Biochemist: The target is a colicin D immunity protein domain-containing protein from Haloarcula.

Its sequence is: MKAVQRANKYLDLIRSYTDGEIEASEFMHTYLTEFKEDYHDVAPDEPYEVLEPLFFACDVYCDDPELRGKHDIGKRQFFKEAAYARRRLEEMLNEMEESGSNE

The starting minibinder is: SIPIFTDPKDFRYFLKLKSEKLRAARRDYKVGDPERIKIVQDVMQQVKEAFKAARFNKAQRREVRDFIIFVMTINLKQLGVPEEVTKQFISDLN

Here is the predicted structure of the unmutated complex.
Amino acid sequence: MKAVQRANKYLDLIRSYTDGEIEASEFMHTYLTEFKEDYHDVAPDEPYEVLEPLFFACDVYCDDPELRGKHDIGKRQFFKEAAYARRRLEEMLNEMEESGSNE
Amino acid sequence: SIPIFTDPKDFRYFLKLKSEKLRAARRDYKVGDPERIKIVQDVMQQVKEAFKAARFNKAQRREVRDFIIFVMTINLKQLGVPEEVTKQFISDLN
Repeated sequence: MKAVQRANKYLDLIRSYTDGEIEASEFMHTYLTEFKEDYHDVAPDEPYEVLEPLFFACDVYCDDPELRGKHDIGKRQFFKEAAYARRRLEEMLNEMEESGSNE
Repeated sequence: SIPIFTDPKDFRYFLKLKSEKLRAARRDYKVGDPERIKIVQDVMQQVKEAFKAARFNKAQRREVRDFIIFVMTINLKQLGVPEEVTKQFISDLN
């Protein structure tokens, strides 16, 4: 999968969550599954630097405050992490389009 | 100085902090810089020592090992670490 295709795929997924189309739990599980599959035995690419921090945010996301450990994050912080990743991917895609333009 | 982990979640957080150090090393130092090499070697050693010392049951140990392999393989590749060094690191987790 090419870097641009991967960035667009994750941007679409992240937007579905930040726009309220899917819940945090569904987003978290989908993101974890796809990230692990996409980067299994694959050379690193430009989106990885944006996607890894969000992968770790998924890993420490715990919706139940009674189960939430010392370093876990709740829904509010998790949304902020997703929104930040969305912005970084949008900036990355804009730069890729500008660099790839012949005119 | 390396904590003895009993909960896989705490180990995964420790690994998150180490991956942040590796990404910072990639930004701050060129391939071949002695400081970059030292940071990478230190992280690799710290992760191995922490995993070896951790008190996990069989299922937890398998889960954490797979997590380490996944995160470290990608980060070491991004840093230009030779594949044989990464293979030795993985072998050392057994």

Structural biologist: All structures and binding effects here are predictions from modelled interfaces, not measurements.

Biochemist: The first step makes K9->T and R12->I in the binder's first helix. What happens?

Structural biologist: K9 forms a salt bridge with target D72, and R12 forms one with target D59 while lying against it. The pair is predicted to diminish binding. No reliable pose emerges, but removing two positive charges opposite acidic residues is a plausible cause.

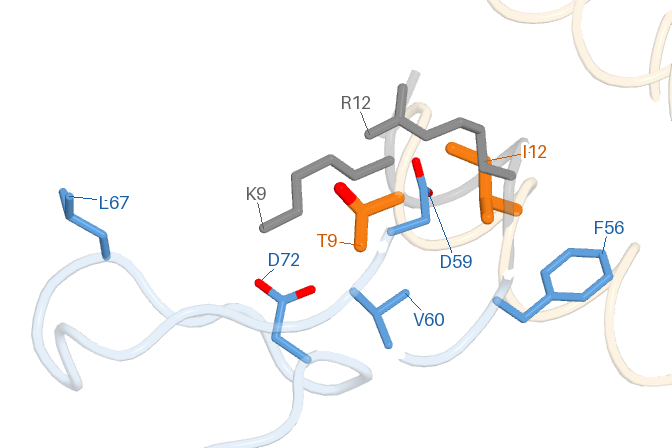
K9->T and R12->I near target D59 and D72, with old side chains gray, new ones orange and target residues blue. Only one of the repeated predictions is pictured each time, with dashes for its possible hydrogen bonds; the description keeps to bonds found in a majority of the models.

Biochemist: What about F67->G with F70->L, in the third helix?

Structural biologist: F67 rests on target F55, F56 and D59, and F70 on target F35, K36, Y39 and F55. Predicted binding diminishes. The new contacts are uncertain, though losing both rings probably leaves this aromatic patch poorly covered.

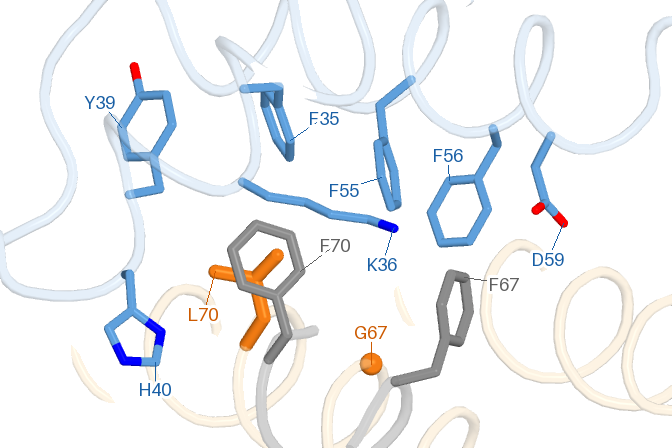
F67->G and F70->L beside target F35, Y39, F55 and F56.

Biochemist: And F70->N alone?

Structural biologist: Replacing the ring that meets target F35, K36, Y39 and F55 is predicted to diminish binding greatly. There is no dependable pose, but a small polar amide seems a poor partner for three aromatic residues.

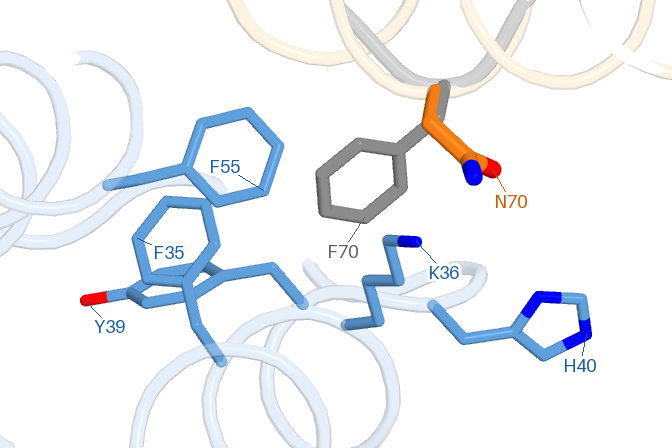
F70->N laid onto the earlier design's pose, with target F35, K36, Y39 and F55.

Biochemist: How does I74->L, a turn further along, fare?

Structural biologist: I74 sits against target Y39, P44 and Y48. The mutation is predicted to boost binding greatly, giving the best design so far. Leucine touches the same residues, so the contacts don't explain the gain; branching further from the backbone may suit the site or the helix better.

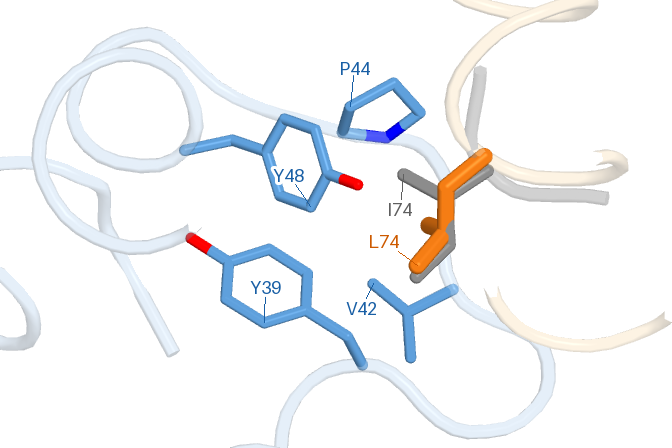
I74->L among target Y39, P44 and Y48.

Biochemist: With L74 carried forward, what do K9->R and Y13->H do?

Structural biologist: In the first helix, K9 pairs with target D72 and Y13 leans on target H71. Together the mutations sharply diminish predicted binding. Yet R9 keeps the salt bridge, H13 still touches H71 and adds a hydrogen bond, and binder F67 gains contact with target D59. These contacts don't account for the loss.

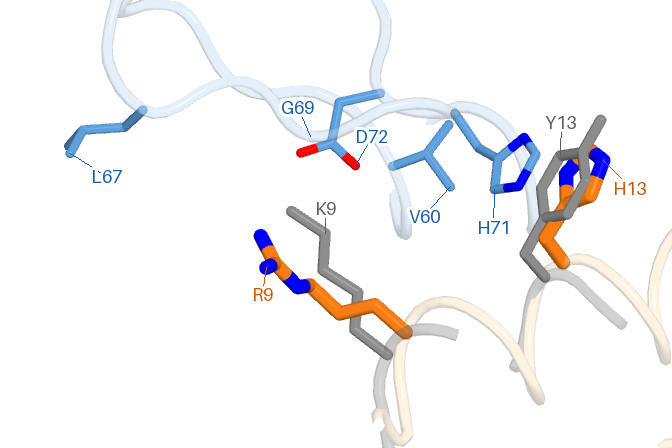
K9->R and Y13->H near target H71 and D72.

Biochemist: What about N75->S with Q78->N, in the third helix?

Structural biologist: N75 hydrogen-bonds to target Y48 and E52, while Q78 touches target P44. This step is predicted to boost binding, and both mutations are kept. S75 only grazes the old partners, but N78 lies against target P44 and Y48 and hydrogen-bonds to target E49. Shorter polar side chains may fit better here, though neither mutation can be credited alone.

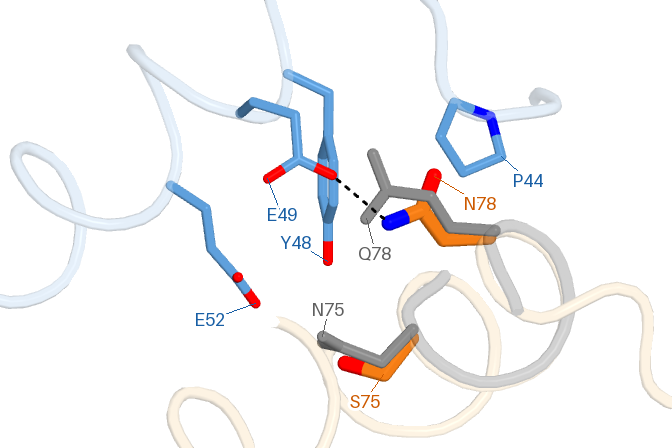
N75->S and Q78->N with target P44, Y48, E49 and E52.

Biochemist: And L15->W, in the first helix?

Structural biologist: L15 just brushes target F56. Tryptophan is predicted to diminish binding severely. Its placement is unclear; the bulky ring might crowd the interface or disturb the binder's own packing.

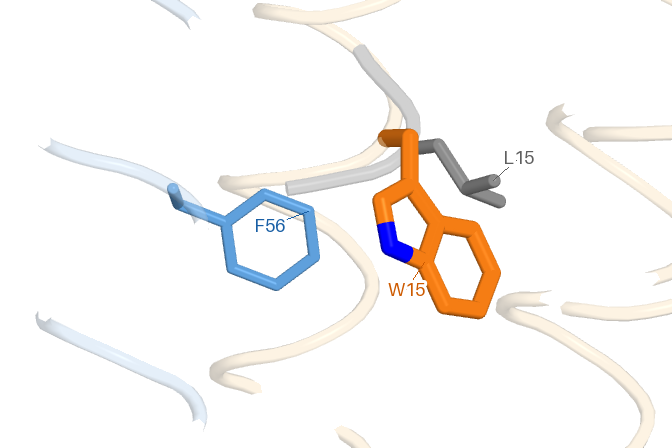
L15->W beside target F56.

Biochemist: What does L74->I do in this background?

Structural biologist: L74 contacts target Y39, P44 and Y48, and going back greatly diminishes predicted binding. Isoleucine keeps those neighbours, while binder F67 gains contact with target D59 and binder S75 a hydrogen bond to target Y48. The preference for leucine again seems to lie in shape, beyond what the contacts reveal.

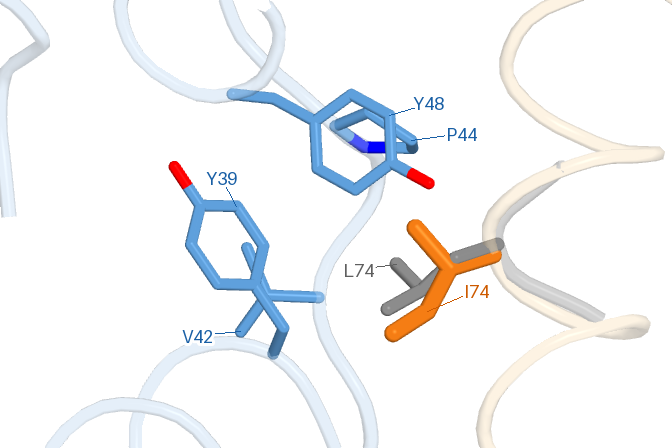
L74->I among target Y39, P44 and Y48.

Biochemist: How about F70->M?

Structural biologist: F70 spans target F35, K36, Y39 and F55. Binding is predicted to diminish with methionine. It retains only K36 and F55, although binder L74 now reaches F35. A flexible hydrophobic chain apparently cannot cover the patch as a broad ring does.

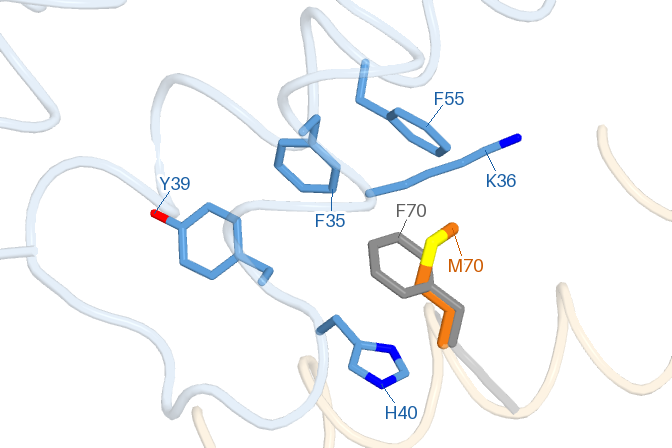
F70->M with target F35, K36, Y39 and F55.

Biochemist: And R12->L?

Structural biologist: R12 lies along target D59 and forms a salt bridge with it. The mutation is predicted to diminish binding substantially. Leucine only skims target F56 and D59. Binder R23 gains contact with target E49, and binder S75 bonds to target Y48, but the lost charge pair likely matters more.

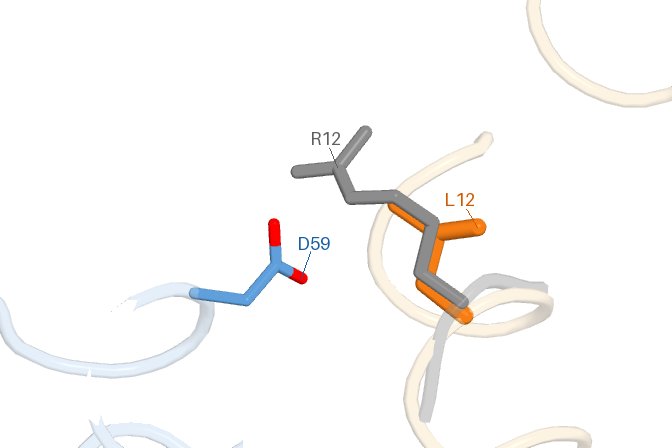
R12->L beside target D59.

Biochemist: What happens with K9->L?

Structural biologist: K9 supplies the salt bridge to target D72. Predicted binding diminishes steeply. Leucine makes no lasting contact with the target, which suggests that this acidic loop residue needs a charged partner.

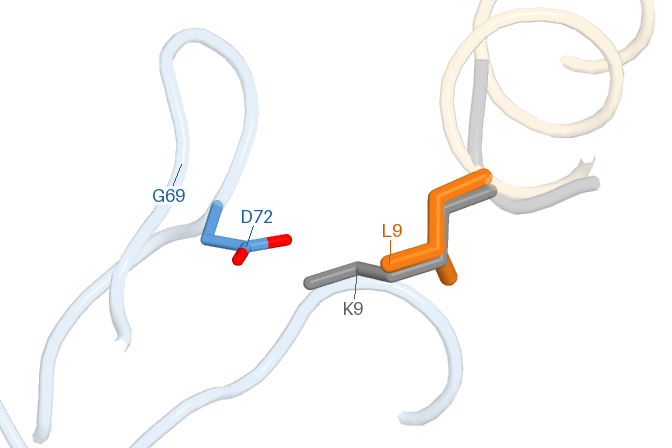
K9->L near target G69 and D72.

Biochemist: What about Y13->S together with L74->I?

Structural biologist: Y13 meets target H71, and L74 meets target Y39, P44 and Y48. The combination is predicted to diminish binding greatly, and it yields no trustworthy pose. Since L74->I is costly by itself, the serine's share is unknown.

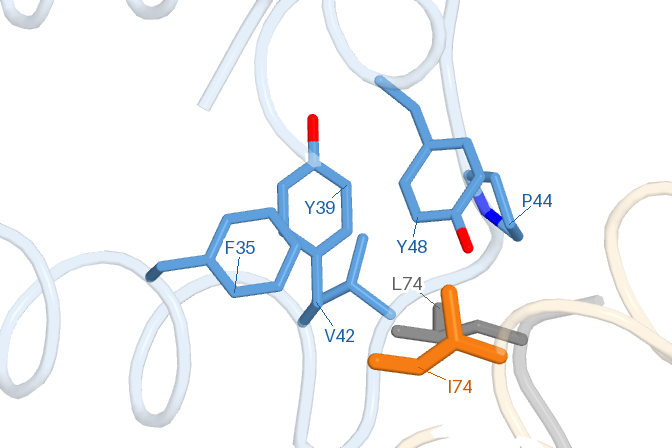
L74->I with target F35, Y39, P44 and Y48.

Biochemist: And S75->W with K77->I, in the third helix?

Structural biologist: S75 lightly touches target Y48 and E52; K77 rests on target P44 and forms a salt bridge with target D41. This step strongly diminishes predicted binding. The binder's placement is uncertain, so crowding by tryptophan and loss of the charge pair are only possible explanations.

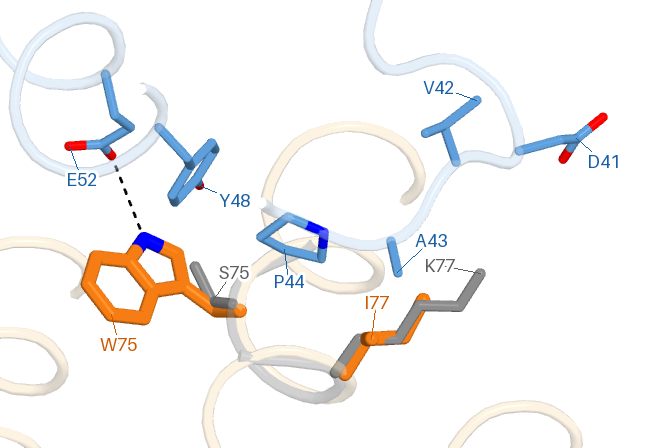
S75->W and K77->I near target D41, P44, Y48 and E52.

Biochemist: What does G80->Q do?

Structural biologist: G80 sits in a binder loop without consistent target contact. Glutamine is predicted to boost binding and joins the best design so far. It has no steady partner on the target either, but binder S75 gains a hydrogen bond to target Y48. That bond also appears in poorer variants, so the cause is unclear, perhaps an indirect effect of loop shape.

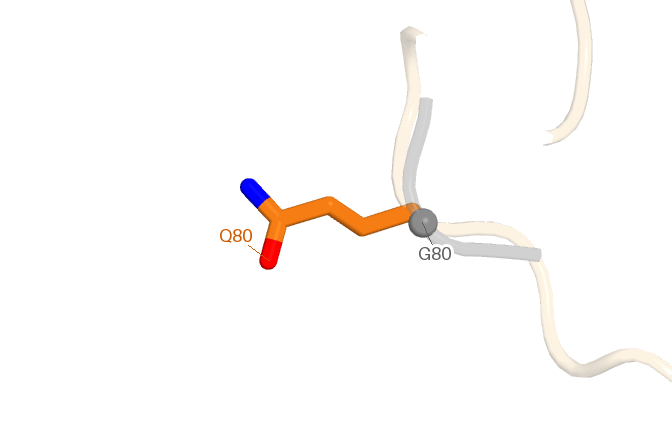
G80->Q, with no target residue close enough to be drawn.

Biochemist: How does K16->W, in the first helix, fare?

Structural biologist: K16 lies across target F56. The change is predicted to diminish binding. Tryptophan reaches target F56, A57 and V60, binder R23 gains contact with target E49, and binder S75 bonds to target E52. However, binder S19 loses its hydrogen bond to E52, so the larger ring may shift the neighbouring polar contacts unfavourably.

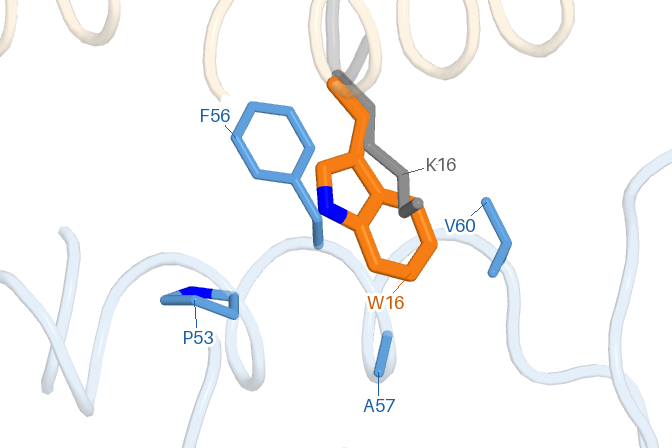
K16->W with target P53, F56, A57 and V60.

Biochemist: And V71->I, in the third helix?

Structural biologist: Binder V71 touches target F56. Predicted binding is essentially unchanged, so valine stays. Isoleucine also reaches target F55, but binder F70 loses that contact, which looks like an even trade.

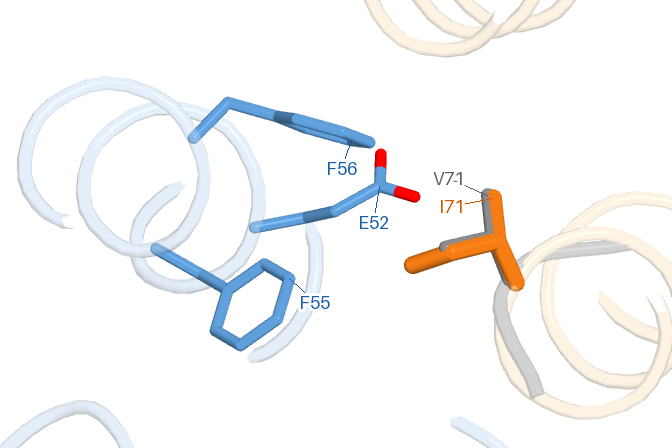
V71->I beside target E52, F55 and F56.

Biochemist: Which design is best overall?

Structural biologist: The one carrying I74->L, N75->S, Q78->N and G80->Q. Together they are predicted to boost binding greatly over the start, with a confidently modelled interface.

Its sequence is: SIPIFTDPKDFRYFLKLKSEKLRAARRDYKVGDPERIKIVQDVMQQVKEAFKAARFNKAQRREVRDFIIFVMTLSLKNLQVPEEVTKQFISDLN

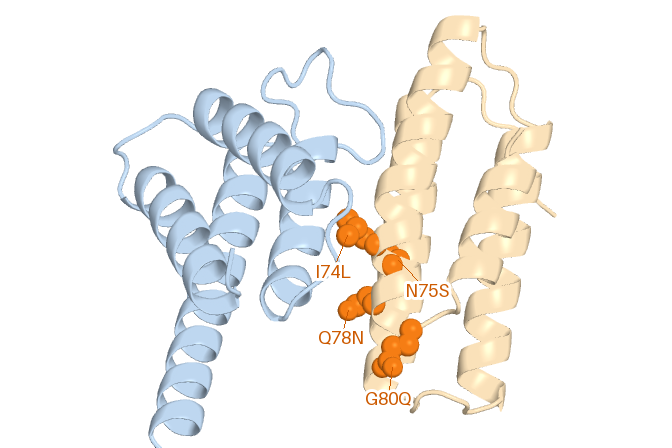
The whole final complex, with the target pale blue, the binder pale orange and side chains that differ from the start as orange spheres.

Biochemist: So what does this target want from a binder?

Structural biologist: The predictions favor positive charges along the first helix: K9, R12, R23 and R26 face target D72, D59, E52 and E49 respectively, though only the first two are probed by mutation. On that helix, Y13 meets target H71, K16 lies on target F56, and S19 hydrogen-bonds to target E52.

On the third helix, they favor hydrophobic cover for the target's aromatic residues: F67 over target F55 and F56, phenylalanine at 70, valine or isoleucine at 71, and leucine at 74 against target Y39 and Y48. Beyond these, they prefer the short polar pair S75 and N78, bonding to target Y48 and E49, and glutamine at loop position 80.

They argue against removing the charges at binder positions 9 and 12, giving up the ring at 70, isoleucine at 74, and tryptophan at 15 or 16. The pairings of R9 with H13 and W75 with I77 also fare poorly. Extra contacts alone do not ensure better predicted binding.